Mutating a nanobody against a Bacillota plasmid stabilisation system protein

The site on this plasmid stabilisation system protein from Bacillota posed a mixed chemical problem. A strand with backbone groups available for hydrogen bonding lay beside a helical surface where leucine and tyrosine mingled with charged side chains. A binder had to cover nonpolar surface while compensating any polar groups it took away from water. Everything said here about structure and binding came from computed predictions, not measurements.

Target sequence: MQLKLSKQAQKYLDSVDSNTRKKLYKALEQLSKLEGNIVKLKGTNNCYRYKIAHYRILFKWDKGDIMITVAEINTRTNIKY

Starting nanobody (VHH): EVQLLESGGGLVQPGGSLRLSCAASGFTFSKYDMSWVRQAPGKGPEWVSGIRHFITNPYYADSVKGRFTISRDNSKNTLYLQMNSLRAEDTAVYYCARVKPGGGLDDFDYRGQGTLVTVSS

Folding the sequences together gives this model.
Amino acid sequence: MQLKLSKQAQKYLDSVDSNTRKKLYKALEQLSKLEGNIVKLKGTNNCYRYKIAHYRILFKWDKGDIMITVAEINTRTNIKY
Amino acid sequence: EVQLLESGGGLVQPGGSLRLSCAASGFTFSKYDMSWVRQAPGKGPEWVSGIRHFITNPYYADSVKGRFTISRDNSKNTLYLQMNSLRAEDTAVYYCARVKPGGGLDDFDYRGQGTLVTVSS
């Protein structure tokens, strides 16, 4: 599958150090395969959270779609839907 | 044997357009991130644009944003660079580059022979 990154996600990736950026791109590649620590967010329409270390990646995916939209990348551990 | 063969360079007037192509072979093209790098006479290499194999959003150097468009066709094992509104400072040899797995888009392990773009009145 393919990822489409939001402006926030792109800016976040540009703002982090090189080592962090490499970790996040590796996580995004796993996410493109729907692999890793993924949780469906309750009360939302096809919204999900991918967790890696202190980072959270919020994304939308309609089942059967070849496109995943990455909405946010944040460091907060208690982000609510 | 990884091979990258650039084409489409030439002499063009300022404000003109060119479309570069890069034919890739010897590896699974669809699984690699790819970039364009250029080198002007007497200068070091400059990263121009890149595209990751699993992300649809392309990436550009500030110097080319809004004028250049990178794309890829995995069915043809081909990388493209559409260059519009060309300026004299775009004169360079343009190289297609394969990005190292896990690397930044400016971190490549192979490049082609290059294709010369000359922008002159």

Residues were numbered sequentially along each chain, not by an antibody scheme. The starting nanobody met the target through CDR2. Its His53, Phe54, Ile55, Thr56 and Asn57 lay along the target strand from Gln2 to Leu5, the first three also reaching the helical surface, while its Arg52 and Tyr59 contacted target Tyr25. Each round placed one nanobody mutation in the reference, the best design up to that point, and only improvements were carried forward.

Round 1. With p.Arg52Tyr, predicted affinity decreased, and the starting design remained the reference. This CDR2 position rested against target Tyr25 with either side chain. The exchange removed a positive charge and added an aromatic ring, but the contacts did not explain the loss.

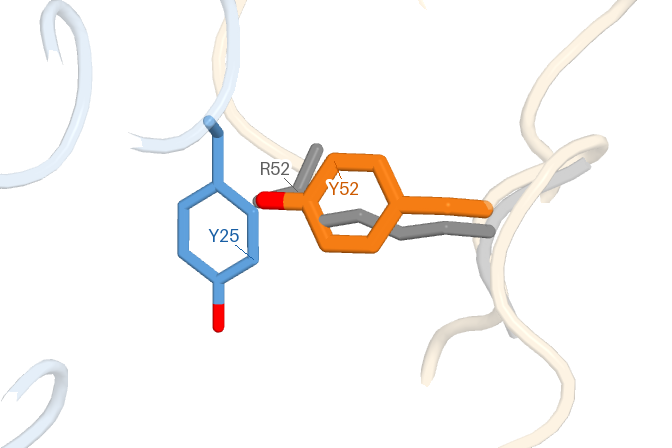
The p.Arg52Tyr mutation beside target Tyr25, with the old side chain in gray, the new one in orange and the target in blue. Each close-up shows one of several predicted models, with close polar atoms joined by dashes; a bond that most other predictions lack is treated as absent in the text.

Round 2. The CDR3 mutant p.Gly104Leu was predicted to bind more tightly and became the reference. Glycine had made no persistent contact, whereas leucine lay against target Arg21 and Lys22. Both carry their charges at the ends of long hydrocarbon stems, which probably offered leucine a nonpolar surface to cover.

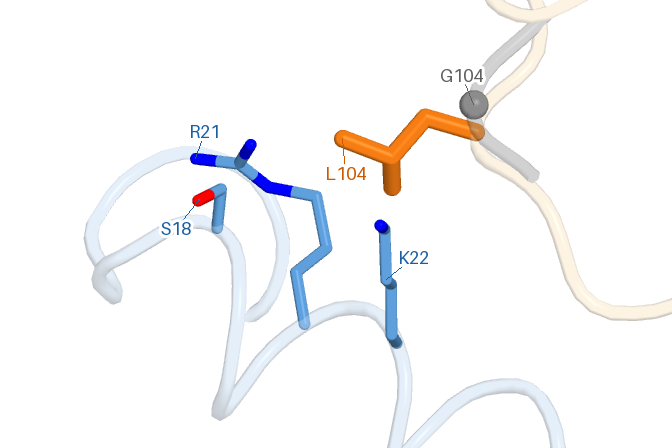
The p.Gly104Leu mutation with target Ser18, Arg21 and Lys22.

Round 3. Predicted affinity decreased sharply with p.Phe54Met. Phenylalanine had sat among target Leu3, Leu28, Glu29 and Ser32, with a hydrogen bond between its backbone and that of Leu3. Methionine touched target Tyr25, Leu28 and Glu29 but lost that bond. The hydrogen bonds from binder His53 to target Glu29 and from binder Tyr59 to target Tyr25 also disappeared, as did the contact of binder Leu104 with target Lys22. The rigid ring seemed to have organized the interface around it.

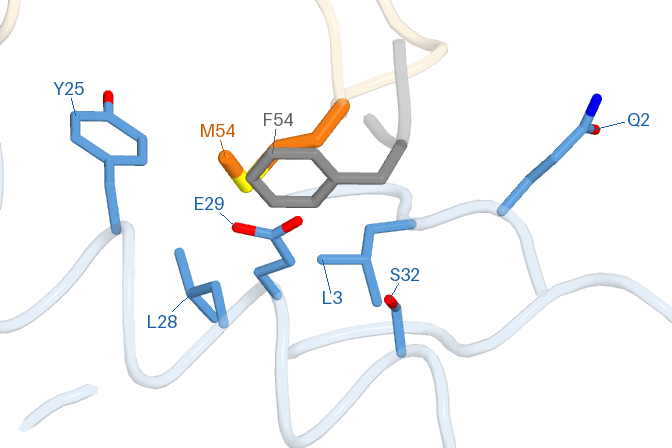
The p.Phe54Met mutation among target Leu3, Tyr25, Leu28, Glu29 and Ser32.

Round 4. The p.Phe54Pro variant was far inferior by the score. It could not be placed reliably on the target, so its contacts were unknown. Proline removes the aromatic ring, lacks an amide hydrogen and constrains the backbone, any of which might have disturbed the pairing with target Leu3.

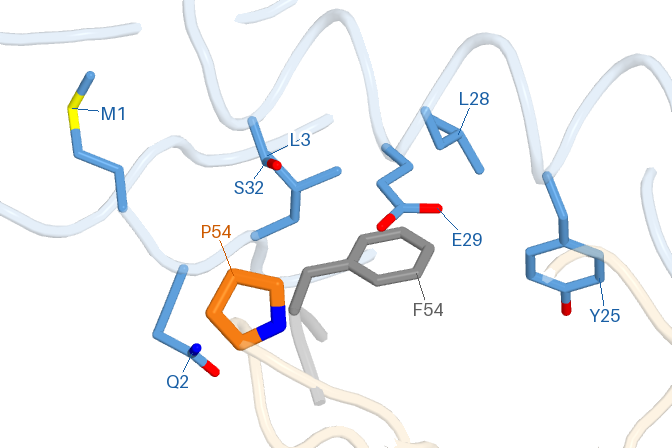
The p.Phe54Pro variant overlaid on the reference pose, near target Leu3, Leu28 and Glu29.

Round 5. After p.Ile55Val, the nanobody was predicted to bind much more weakly. Isoleucine had touched target Leu3, Leu5 and Tyr25, but valine reached only Leu5. Although just one carbon smaller, it was apparently too short to bridge strand and helix.

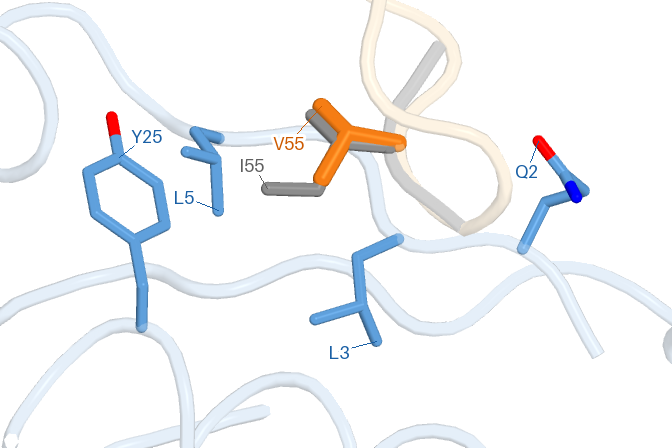
The p.Ile55Val mutation with target Leu3, Leu5 and Tyr25.

Round 6. Predicted affinity increased with p.Asp107Glu, which joined Leu104 in the reference. Aspartate at this CDR3 position had no lasting partner on the target, while glutamate formed a salt bridge with target Lys22. The charge was the same, so the extra methylene probably supplied the necessary reach.

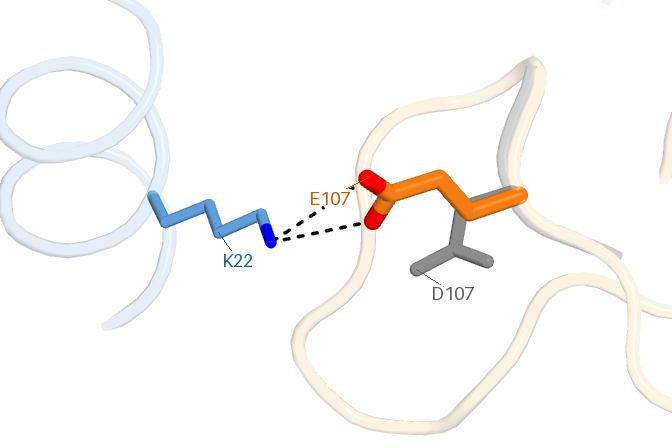
The p.Asp107Glu mutation beside target Lys22.

Round 7. The p.Phe54Gln mutation caused a large decrease in predicted affinity. No dependable bound arrangement emerged. A polar amide was presumably a poor substitute for a ring that had lain against target Leu3, Tyr25 and Leu28.

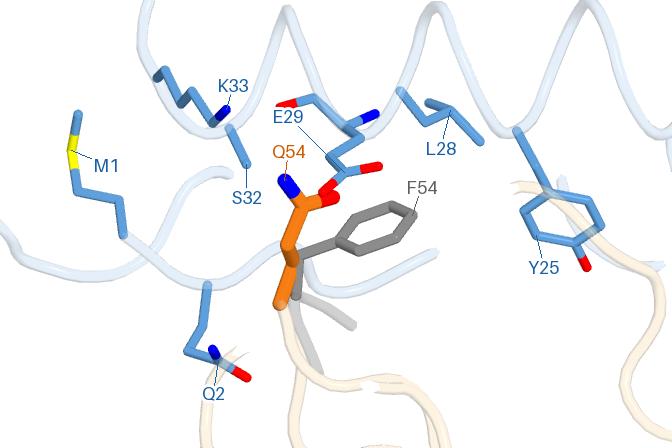
The p.Phe54Gln variant superimposed on the reference pose, near target Tyr25, Leu28 and Glu29.

Round 8. By the score, p.Ile55Trp was far inferior to the reference. The modelled complex was too uncertain for contacts to be assigned. The indole may have been too bulky for the space isoleucine had filled between target Leu3, Leu5 and Tyr25.

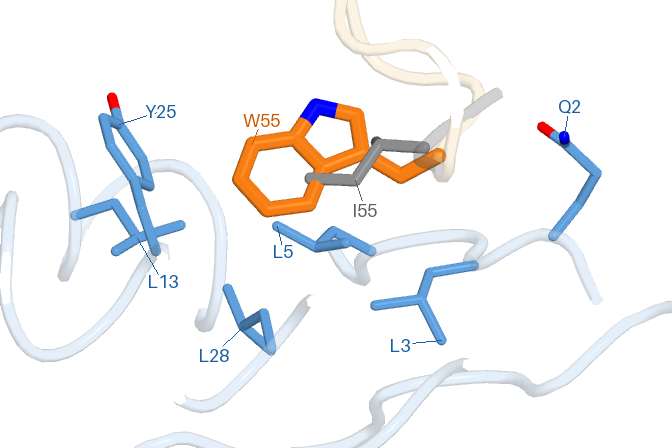
The p.Ile55Trp mutation with target Leu3, Leu5, Leu13 and Tyr25.

Round 9. Predicted affinity was about the same with p.Asn57Trp, which was not kept. Asparagine had hydrogen bonded to the backbone of target Leu5 and touched Leu5 and Gln10, whereas tryptophan found no consistent partner. Among other shifts, binder Tyr59 gained a hydrogen bond to target Gln10, which may have offset the loss.

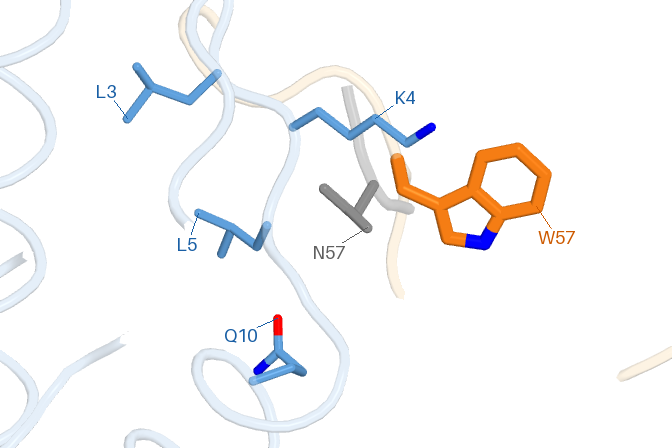
The p.Asn57Trp mutation near target Leu5 and Gln10.

Round 10. The p.Phe54Leu mutant was predicted to bind far more weakly. Leucine retained contact with target Tyr25, Leu28 and Glu29 but lost Leu3 and Ser32. The nanobody shifted, and its His53 gave up hydrogen bonds to target Gln2 and Glu29. Binder Arg52 gained a salt bridge with target Asp14 but also approached the like charge of target Arg21. Hydrophobicity alone seemed insufficient to replace the ring.

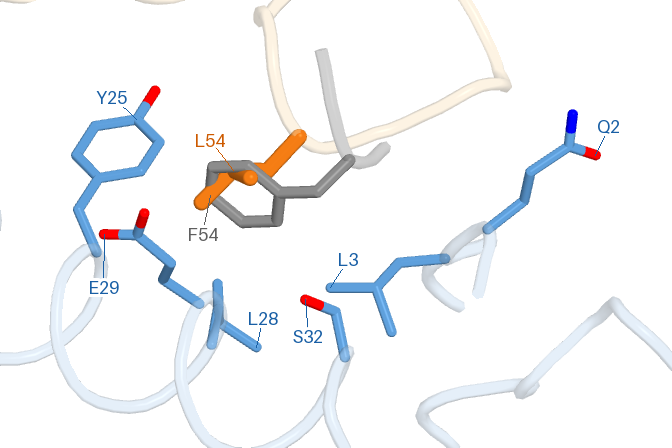
The p.Phe54Leu mutation among target Leu3, Tyr25, Leu28 and Glu29.

Round 11. The score hardly changed with p.Ile55Met, and isoleucine stayed. Methionine lost target Leu3 but still spanned Leu5 and Tyr25, while binder Tyr59 picked up a hydrogen bond to target Gln10. Set beside valine, this suggested that reaching Tyr25 mattered more than touching Leu3.

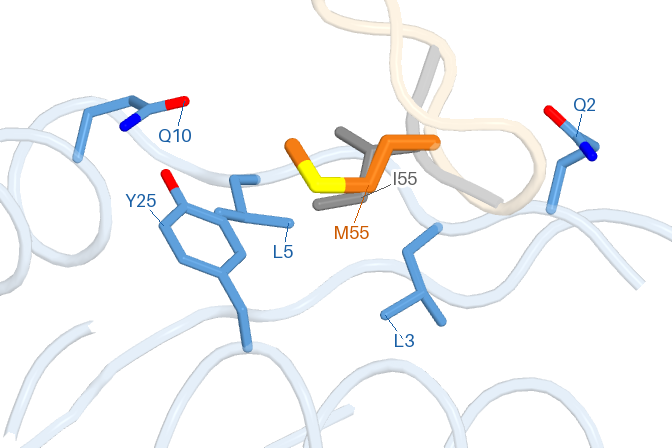
The p.Ile55Met mutation with target Leu3, Leu5, Gln10 and Tyr25.

Round 12. The p.Thr56Ser mutation left predicted affinity essentially unchanged and was not adopted. Serine preserved both hydrogen bonds to the backbone of target Leu3 and the contact with target Met67, losing only Gln2. The threonine methyl group appeared to contribute little.

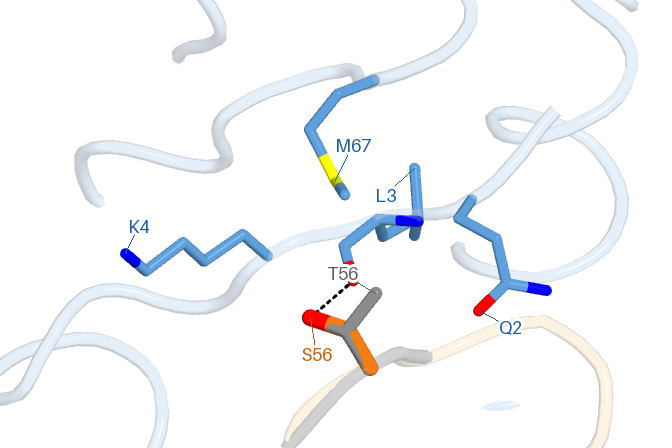
The p.Thr56Ser mutation beside target Gln2, Leu3 and Met67.

Round 13. With p.Ile55Tyr, predicted affinity decreased steeply. The position of the nanobody on the target was left in doubt, as it had been with tryptophan. Together, the two results suggested that the space by target Leu5 and Tyr25 could not accommodate a large aromatic side chain.

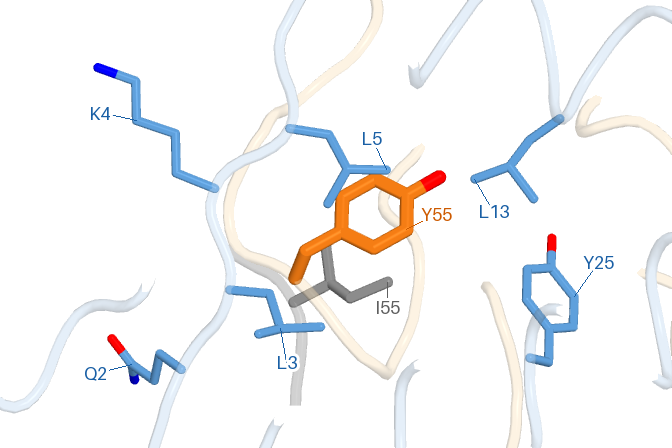
The p.Ile55Tyr mutation with target Leu3, Leu5, Leu13 and Tyr25.

Round 14. The p.Thr56Leu variant scored about level with the reference and did not replace it. Leucine lacked the hydroxyl that had bonded to target Leu3, but it kept the bond between the backbones and touched target Gln2, Leu3 and Met67. The hydroxyl therefore looked dispensable, or replaceable by nonpolar contact.

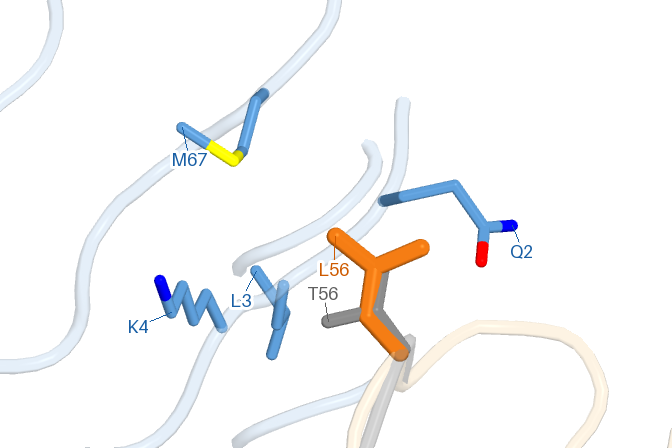
The p.Thr56Leu mutation beside target Gln2, Leu3 and Met67.

Round 15. Carrying p.Phe54Ser, the design was predicted to bind much more weakly. Serine only grazed target Leu3 and Glu29, and the backbone hydrogen bond to Leu3 was gone. That bond uses no side-chain atoms, so the ring had probably been holding the backbone in position.

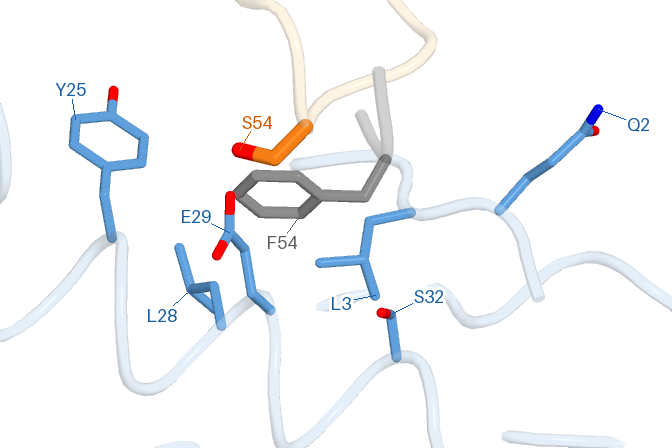
The p.Phe54Ser mutation among target Leu3, Leu28, Glu29 and Ser32.

Round 16. The p.Leu104Thr mutant proved far inferior by the score. Where leucine had covered target Arg21 and Lys22, threonine made only a glancing contact with Lys22. The shorter, more polar side chain probably could not extend over their hydrocarbon stems.

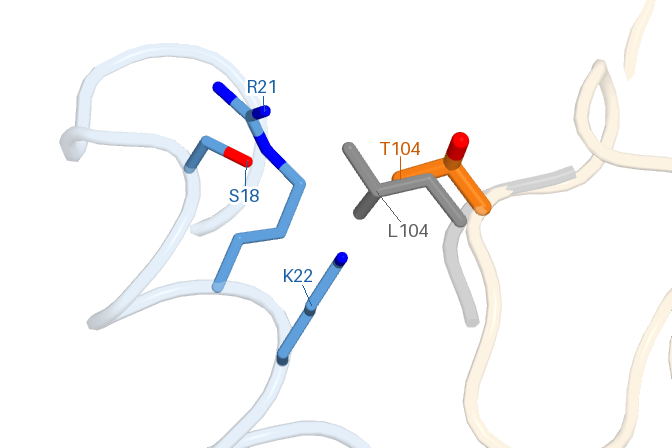
The p.Leu104Thr mutation with target Ser18, Arg21 and Lys22.

Round 17. Made again, now alongside Leu104 and Glu107, p.Arg52Tyr increased predicted affinity and entered the reference. Tyrosine lay against target Tyr25, as arginine had. Binder Leu104 now also reached Tyr25, while binder Ile55 lost contact with target Leu3. A cluster of tyrosine and leucine around target Tyr25, impossible with the glycine present in round 1, might explain the reversal, although no variant separated the influence of Leu104 from that of Glu107.

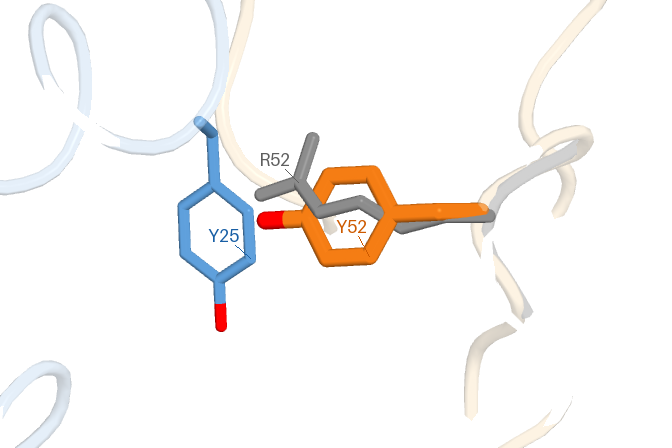
The p.Arg52Tyr mutation beside target Tyr25.

Round 18. A large decrease in predicted affinity followed p.Leu104Asn. Leucine had contacted target Ser18, Arg21, Lys22 and Tyr25. Asparagine kept Lys22 and hydrogen bonded to Ser18 but lost the other two. The new bond apparently did not repay the lost nonpolar contact.

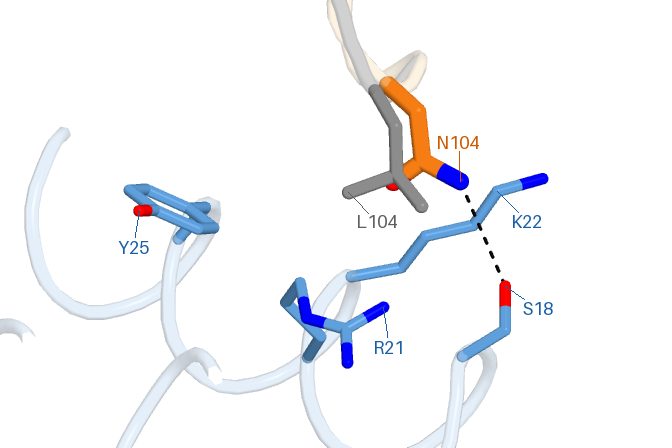
The p.Leu104Asn mutation with target Ser18, Arg21, Lys22 and Tyr25.

Round 19. The p.Thr56Trp variant was comparable to the reference by the score, and threonine was retained. Tryptophan exchanged target Gln2 for Lys4, while keeping Met67 and the bond between its backbone and that of Leu3. Binder Phe54 and Asn57 lost some contacts without evident net cost. The backbone bond had survived every substitution at position 56, which probably explained the tolerance there.

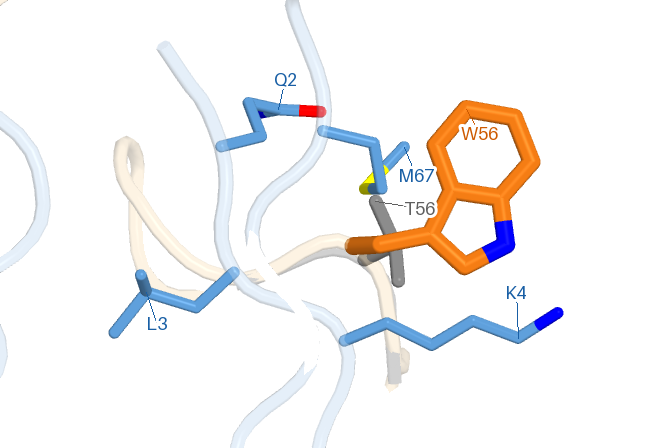
The p.Thr56Trp mutation beside target Leu3, Lys4 and Met67.

The best design was the reference from round 17, p.Arg52Tyr/p.Gly104Leu/p.Asp107Glu. It was predicted to bind far more tightly than the starting nanobody, and its interface was modelled with confidence.

Final sequence: EVQLLESGGGLVQPGGSLRLSCAASGFTFSKYDMSWVRQAPGKGPEWVSGIYHFITNPYYADSVKGRFTISRDNSKNTLYLQMNSLRAEDTAVYYCARVKPGGLLDEFDYRGQGTLVTVSS

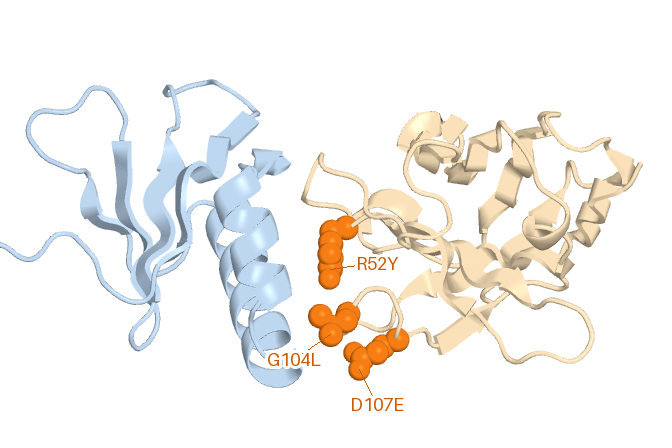
The whole final complex, with the target in pale blue, the nanobody in pale orange and the side chains of p.Arg52Tyr/p.Gly104Leu/p.Asp107Glu as orange spheres.

Overall, the predictions favored a CDR2 backbone paired with the target strand at Leu3 and anchored by binder Phe54 between strand and helix. Position 55 needed a nonaromatic hydrophobic side chain long enough to span target Leu5 and Tyr25, either isoleucine or methionine. On the helical surface, they favored binder Leu104 against target Arg21 and Lys22, binder Glu107 paired with the charge of Lys22 and, with those two present, binder Tyr52 against target Tyr25. Binder position 56 accepted small and large side chains, and position 57 tolerated tryptophan. The changes predicted to cost most, and so to be avoided, were nonaromatic replacements for Phe54, a shorter or aromatic residue at 55, and a small polar residue at 104.